Engineer: The target is a TerB family tellurite resistance protein from Bacteroidales: MKVNFDKTFKDCFGNEVVNDKTGKATNIAESLCMVIFNLNSMGGVPLPPDKKYALHKICQKIACSPGEVELTTEEGTLLKEIAAEAYSCGAYGQVADIIENNV

The starting antibody Fv is: VH: EVQLVESGGGLVQPGRSLRLSCTASGFTFSDDYMSWVRQAPGKGLEWVAEIQNKAKGYHTEYAESVKGRFTISRDDSKSIVYLQMNSLRTEDTALYYCTRRAKTSLPDTLLKAKYMDVWGKGTTVTVSS VL: DIQMTQSPSSVSASVGDRVTITCRASQSVSIHLNWYQQKPGKAPKLLIYAADYLQSGVPSRFSGSGSGTDFTLTISSLQPEDFASYFCQQDDIYPFTFGGGTKVEME

Here is the predicted structure of the unmutated complex.
Amino acid sequence: MKVNFDKTFKDCFGNEVVNDKTGKATNIAESLCMVIFNLNSMGGVPLPPDKKYALHKICQKIACSPGEVELTTEEGTLLKEIAAEAYSCGAYGQVADIIENNV
Amino acid sequence: EVQLVESGGGLVQPGRSLRLSCTASGFTFSDDYMSWVRQAPGKGLEWVAEIQNKAKGYHTEYAESVKGRFTISRDDSKSIVYLQMNSLRTEDTALYYCTRRAKTSLPDTLLKAKYMDVWGKGTTVTVSS
Amino acid sequence: DIQMTQSPSSVSASVGDRVTITCRASQSVSIHLNWYQQKPGKAPKLLIYAADYLQSGVPSRFSGSGSGTDFTLTISSLQPEDFASYFCQQDDIYPFTFGGGTKVEME
């Protein structure tokens, strides 16, 4: 599947979400890469090595592509699992919509 | 006013059992994860056990030192978390705190976090032969 | 298990001093590190969560920094009520673990 994470998070009124520490709009691709790069566990349980490696490959695809990335169905499912654990409701929903092509 | 009140501590001989209770008030108990943390006299803090909420199937985790001997459980209708302590040892002697791990969103990152924001006063367990 | 090494174990300081406490994890815990204050006979009180977020009601003289394995709690200007023990704690991976503590005492 082809998906594009090079977008900004929006609040529930459609305005860009701004990171208070940087003063900049939060890019979804950058946020996903930072989440994945630093991820050790899901809900307190260590990630198995094969999932760590799969997430590393996804992170490389997103970081190296200036737009659309090609994901397998398995990669899209894993990415939604990570996003569901890491993000609040509104942010998760936006990531999930991009993966499912519901935007 | 958010409160956690522990009870059920006491003096017991090694090998015996105790059940600790923690009664919660002033918040929506059923959404939060609940933990027990202990502190031996003059020592640091040791995490003991945690029970997650209903949405997570009440998943439990234990410190290795208590695994197989202690059981954490909760009754959401009564807002109570329990710690059943079996086969008690002298090294289990401590002040036992009940604490909640509340979910919140980090204000500036759209990420969520859980942290031990409310602690009870603790209940003392003494295991002495 | 993730070992949390806290230093120093104690510090003697005066009101107005800058106090720095460090915490090192045996492996990365990302930003999942909390700081607690404990006064004698009292329950721990959360100061800092997620490495550098100040808990509501905590004075701005407290700050946290770090990510991964190395974390710092700083008290910019020590006040009389800040003489206490301080603990770091990781909540990234079960079992959650605490540092050994740092006692901040009056010089």

Analyst: All structures and binding effects here are predictions from modelled interfaces, not measurements.

Engineer: Numbering each chain sequentially, with target residues unprefixed, what about light-chain L:serine 28 to leucine with L:aspartate 92 to tyrosine?

Analyst: The L:Ser28 backbone hydrogen-bonds to Asn40, and L:Asp92 to Asn40 and Ser41. Predicted affinity is lower, so the start remains the template, our running best. No reliable pose emerges, but larger, less polar side chains may disrupt this polar patch.

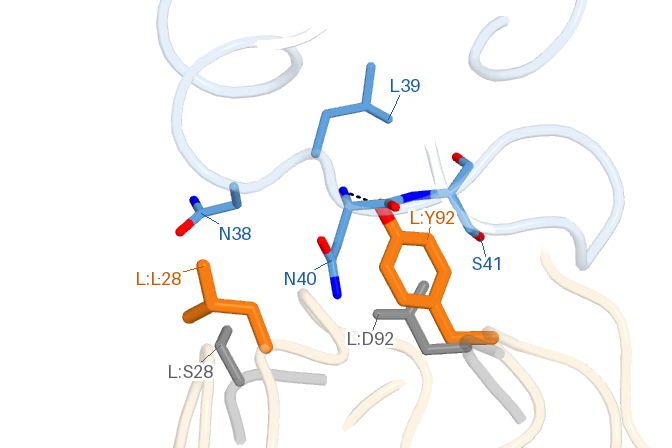
L:serine 28 to leucine and L:aspartate 92 to tyrosine near Asn40 and Ser41, with old side chains gray, new ones orange and target residues blue. The close-ups each come from a single predicted structure, whose polar contacts are dashed; the text goes by what most predictions agree on, which may be fewer bonds.

Engineer: And heavy-chain H:leucine 110 to glycine?

Analyst: In CDR-H3, H:Leu110 rests against Phe9, Val17 and Ala91, while its backbone hydrogen-bonds to Ser88. The variant ranks higher and becomes the template. Glycine loses the packing but keeps the backbone bonds, perhaps letting the loop settle with less crowding or strain.

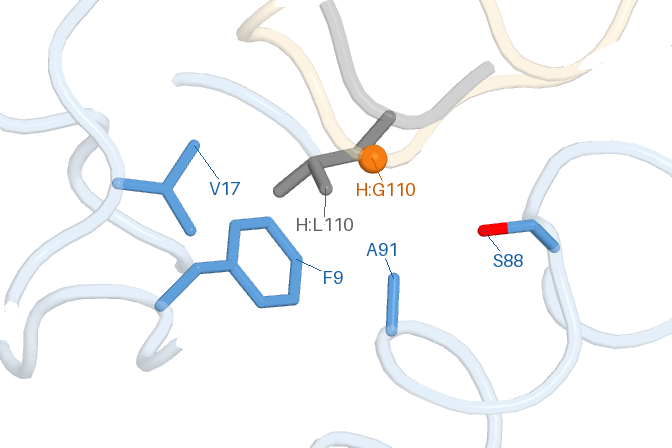
H:leucine 110 to glycine near Phe9, Val17, Ser88 and Ala91.

Engineer: What about H:glycine 110 to arginine?

Analyst: The glycine holds Ser88 through its backbone. Predicted affinity is far lower, and the pose is uncertain. With glycine also outranking leucine, there is probably little room here.

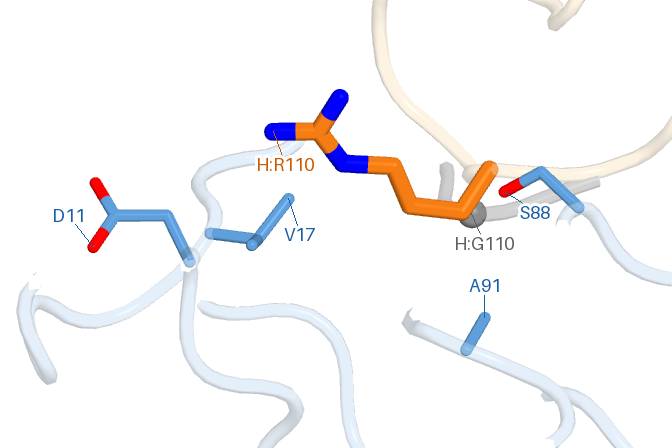
H:glycine 110 to arginine near Asp11, Val17, Ser88 and Ala91.

Engineer: How does L:tyrosine 94 to tryptophan fare?

Analyst: In CDR-L3, L:Tyr94 lies against Gly44, and their backbones hydrogen-bond. The ranking is essentially unchanged, so the template stays. Tryptophan keeps both contacts and reaches Gly43. Gains elsewhere, including an H:Ser105 bond to Ser88, may be offset by L:Asp92 losing Asn40.

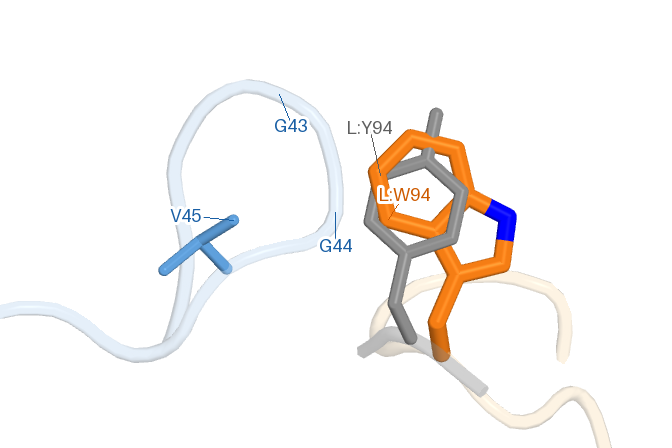
L:tyrosine 94 to tryptophan beside Gly43, Gly44 and Val45.

Engineer: And H:lysine 112 to arginine with L:serine 30 to aspartate?

Analyst: H:Lys112 hydrogen-bonds to the Ala84 and Ala86 backbones and contacts Glu85 and Tyr87. L:Ser30 touches Asn38 and bonds to its backbone. The modelled interface deteriorates sharply, leaving no dependable pose. Either arginine's broader tip or aspartate's charge could upset bonding to the target's backbone.

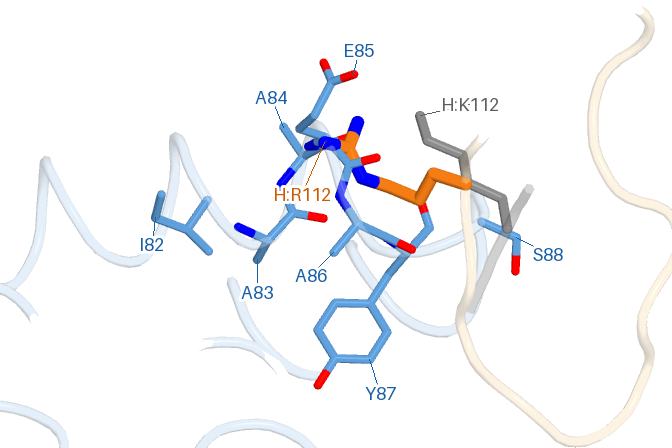
H:lysine 112 to arginine, overlaid on the template's pose near Ala84 through Tyr87.

Engineer: What of H:aspartate 108 to valine with H:lysine 114 to serine?

Analyst: H:Asp108 bonds to Thr26 through its backbone and sits near the like-charged Asp20; H:Lys114 has no stable contact. This ranks far lower, with the pose unresolved. Removing repulsion might be expected to help, so the contacts don't explain it.

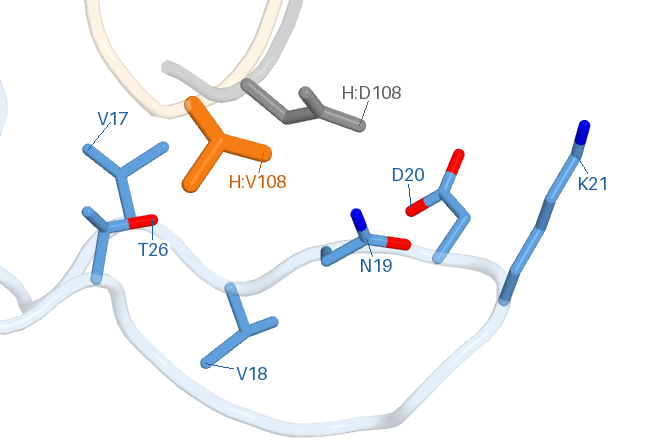
H:aspartate 108 to valine near Asn19, Asp20 and Thr26.

Engineer: And H:serine 105 to leucine with L:aspartate 92 to lysine?

Analyst: H:Ser105 grazes Ser88, and L:Asp92 bonds to Asn40 and Ser41. The pair is predicted to diminish binding greatly. No clear pose results; a long, positive lysine may break those bonds, though leucine could contribute.

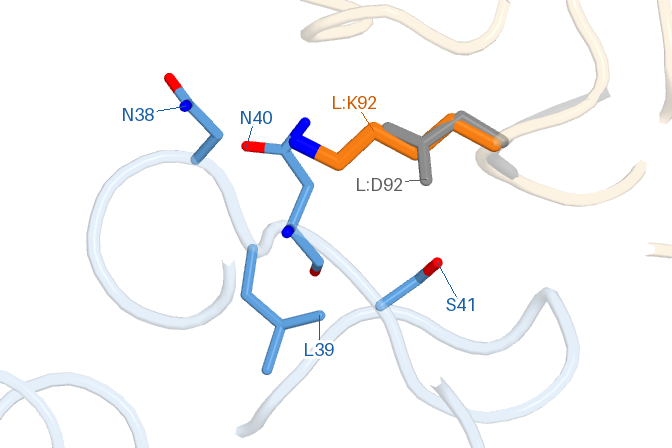
L:aspartate 92 to lysine, overlaid on the template's pose near Asn40 and Ser41.

Engineer: How about H:glutamine 52 to alanine with L:valine 29 to asparagine?

Analyst: H:Gln52 only brushes Gly43, as L:Val29 does Asn40. Predicted affinity is much lower, without a trustworthy pose. Such faint contacts cannot account for that; either residue may support its loop's shape.

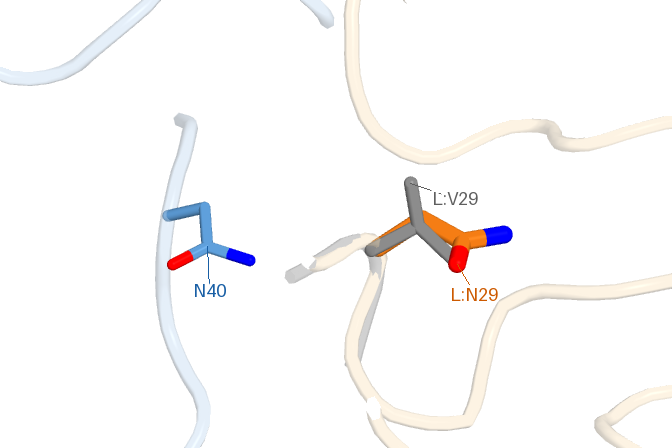
L:valine 29 to asparagine beside Asn40.

Engineer: And L:tyrosine 53 to isoleucine with L:aspartate 92 to glutamine?

Analyst: L:Tyr53 lightly contacts Lys21, while L:Asp92 bonds to Asn40 and Ser41. The variant ranks far lower and cannot be placed reliably. Glutamine may be too long for those bonds, but neither edit is isolated.

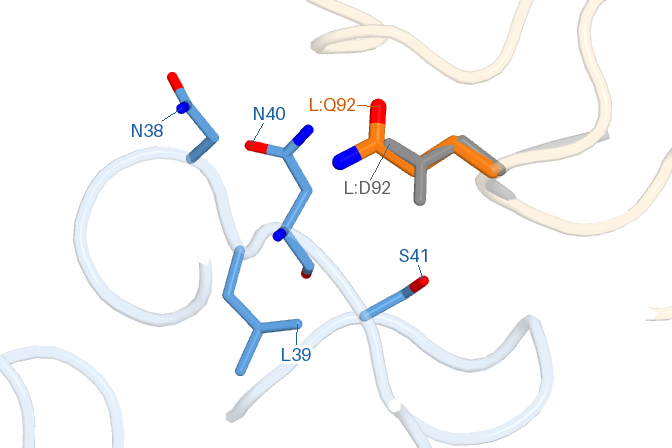
L:aspartate 92 to glutamine, overlaid on the template's pose near Asn40 and Ser41.

Engineer: What about H:tyrosine 115 to lysine with L:tyrosine 94 to tryptophan?

Analyst: H:Tyr115 has no lasting target contact; L:Tyr94 touches and bonds to Gly44. The modelled interface improves, and both edits enter the template. Tryptophan keeps the backbone bond and covers Gly43 through Val45, while H:Lys115 finds no steady partner. New hydrogen bonds link H:Ser105 to Ser88, L:Gln27 to Asn40 and L:Ser28 to Asn38, though H:Gly110 and L:Asp92 each lose one. Since tryptophan alone is neutral, the lysine probably helps indirectly, by itself or in combination.

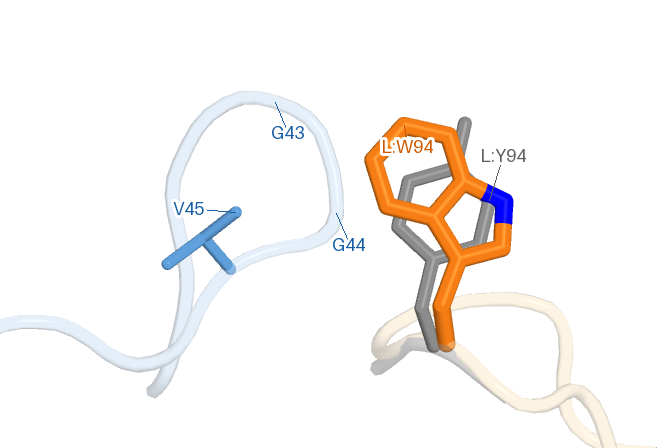
L:tyrosine 94 to tryptophan near Gly43, Gly44 and Val45.

Engineer: And H:lysine 103 to glutamate with L:aspartate 52 to serine?

Analyst: H:Lys103 has no consistent target contact; L:Asp52, in CDR-L2, forms a salt bridge and a backbone hydrogen bond with Lys21. The pair is predicted to boost binding and joins the template. L:Ser52 merely grazes Lys21, and H:Glu103 gains no stable contact, so the contacts leave this unexplained.

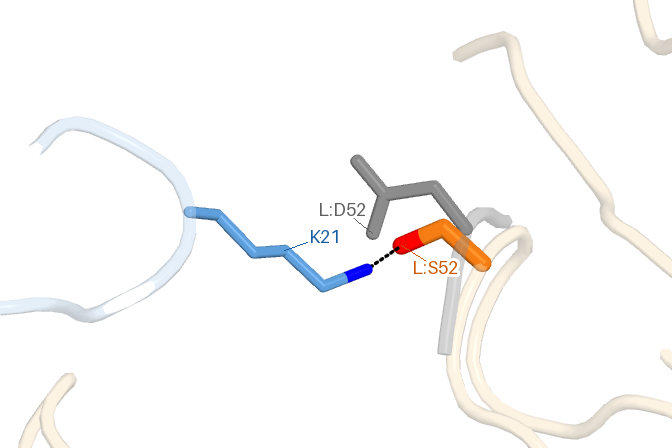
L:aspartate 52 to serine beside Lys21.

Engineer: What of H:leucine 111 to tryptophan with H:lysine 112 to histidine?

Analyst: H:Leu111 nestles against Ala86 and Tyr87, and H:Lys112 runs along Ala84 through Ser88. Predicted affinity is far lower, with no settled pose. Tryptophan may crowd this stretch, or histidine may lack lysine's reach.

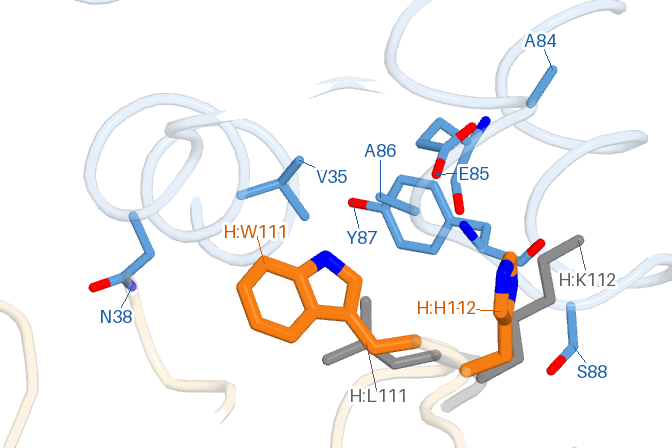
H:leucine 111 to tryptophan and H:lysine 112 to histidine near Val35 and Ala84 through Ser88.

Engineer: And H:serine 105 to isoleucine?

Analyst: The serine skims Ser88. This ranks lower. Isoleucine touches Ser88 just as lightly, so the contacts give no reason; a bulkier, nonpolar residue may suit the loop less well.

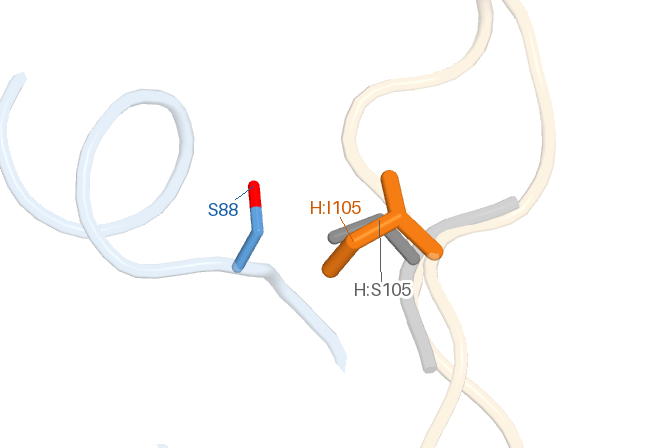
H:serine 105 to isoleucine beside Ser88.

Engineer: How about H:threonine 109 to isoleucine with L:isoleucine 93 to asparagine?

Analyst: H:Thr109 brushes Phe9, Asn19 and Thr26; L:Ile93 sits against Ser41 and Pro46. The modelled interface deteriorates severely, and its geometry is uncertain. Asparagine may sacrifice nonpolar packing against the proline, though either edit could be responsible.

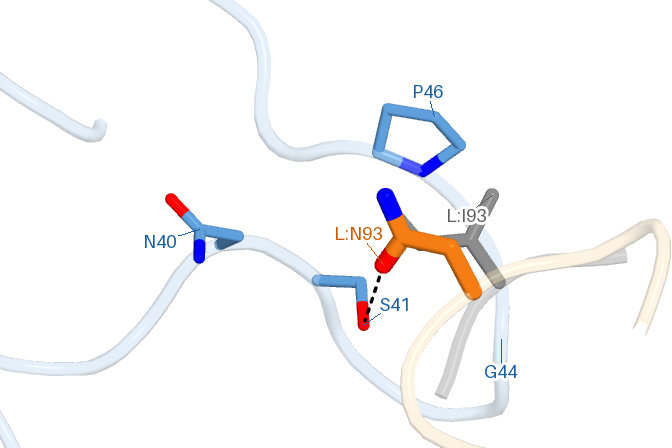
L:isoleucine 93 to asparagine near Ser41 and Pro46.

Engineer: And H:lysine 112 to leucine with L:aspartate 92 to serine?

Analyst: H:Lys112 bonds to Ala84 and Ala86 and touches Glu85, Tyr87 and Ser88; L:Asp92 now bonds only to Ser41. The variant ranks far lower. Serine preserves the Ser41 bonds, and leucine keeps the Ala86 backbone bond but loses Ala84 and Glu85. That suggests lysine's amine matters, although aspartate's charge disappears too.

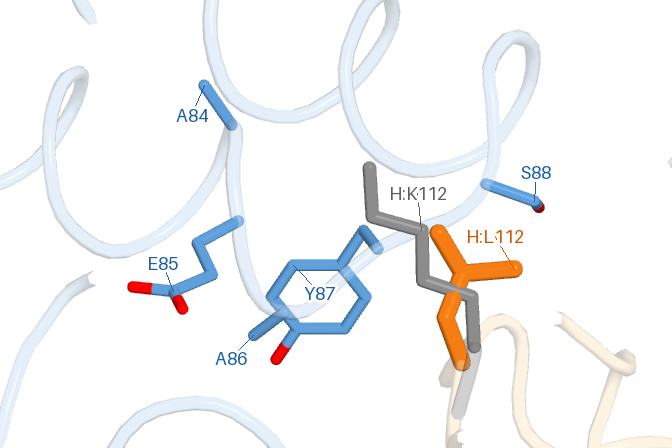
H:lysine 112 to leucine along Ala84 through Ser88.

Engineer: What about L:isoleucine 93 to tyrosine?

Analyst: The isoleucine lies against Ser41 and Pro46. This edit is predicted to diminish binding sharply. No credible pose emerges, but the ring is plausibly too large for that spot.

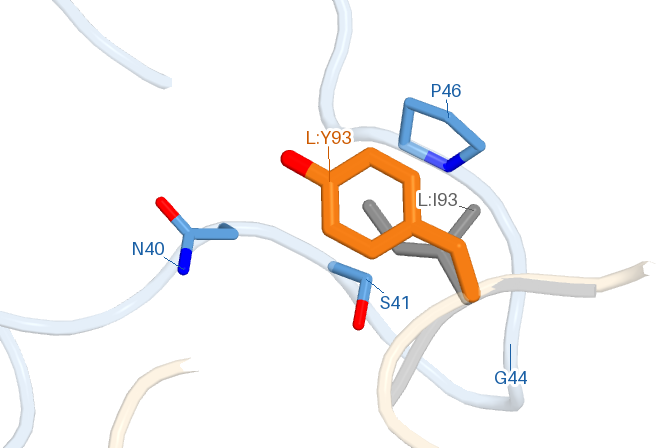
L:isoleucine 93 to tyrosine near Ser41 and Pro46.

Engineer: And H:aspartate 108 to glutamate with L:serine 28 to alanine?

Analyst: H:Asp108 contacts Val18, Asn19 and Thr26, close to Asp20; L:Ser28 bonds to Asn38 and Asn40. Predicted affinity is lower. Glutamate gains a bond to Asp20's backbone but leaves Val18 and still faces a like charge. Alanine keeps only its backbone bond to Asn40, and L:Gln27 loses its Asn40 bond. The thinner CDR-L1 network may outweigh glutamate's new bond.

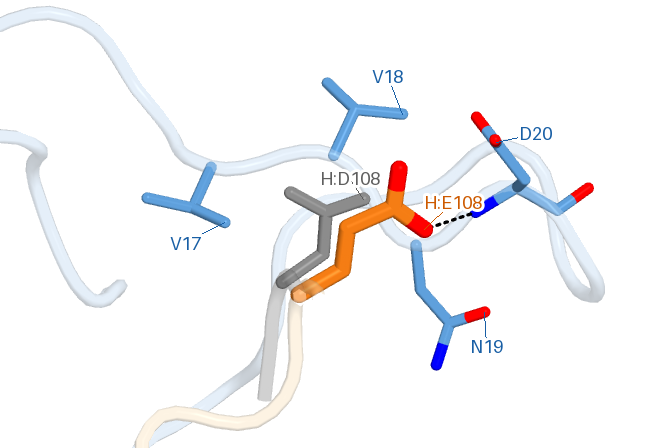
H:aspartate 108 to glutamate near Val18, Asn19 and Asp20.

Engineer: Which design ranks highest overall?

Analyst: The template carrying H:Glu103, H:Gly110, H:Lys115, L:Ser52 and L:Trp94. Its predicted affinity is far higher than the start's, and its interface is modelled with moderate confidence: VH: EVQLVESGGGLVQPGRSLRLSCTASGFTFSDDYMSWVRQAPGKGLEWVAEIQNKAKGYHTEYAESVKGRFTISRDDSKSIVYLQMNSLRTEDTALYYCTRRAETSLPDTGLKAKKMDVWGKGTTVTVSS VL: DIQMTQSPSSVSASVGDRVTITCRASQSVSIHLNWYQQKPGKAPKLLIYAASYLQSGVPSRFSGSGSGTDFTLTISSLQPEDFASYFCQQDDIWPFTFGGGTKVEME

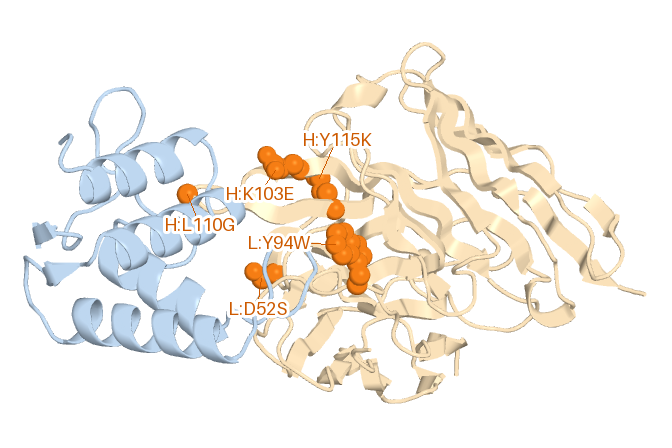
The final complex, with the target pale blue, the binder pale orange and side chains differing from the start as orange spheres.

Engineer: What does this target want from a binder?

Analyst: The predictions favor a CDR-H3 that follows Ala84 through Ser88, with glycine at H:110 bonding through its backbone, leucine at H:111 for packing, and lysine at H:112 reaching Ala84. On the light chain, they favor small hydrogen-bonding residues facing Asn38 through Ser41, namely L:Ser28, L:Ser30 and L:Asp92. They also favor an aliphatic L:Ile93 against Pro46 and an aromatic ring at L:94 over Gly44.

They disfavor bulk at H:110, large nonpolar residues at H:105 and tyrosine at L:93. Every variant replacing H:Asp108, H:Lys112 or L:Asp92 also ranks lower, so those look worth keeping, although that evidence comes entirely from paired edits.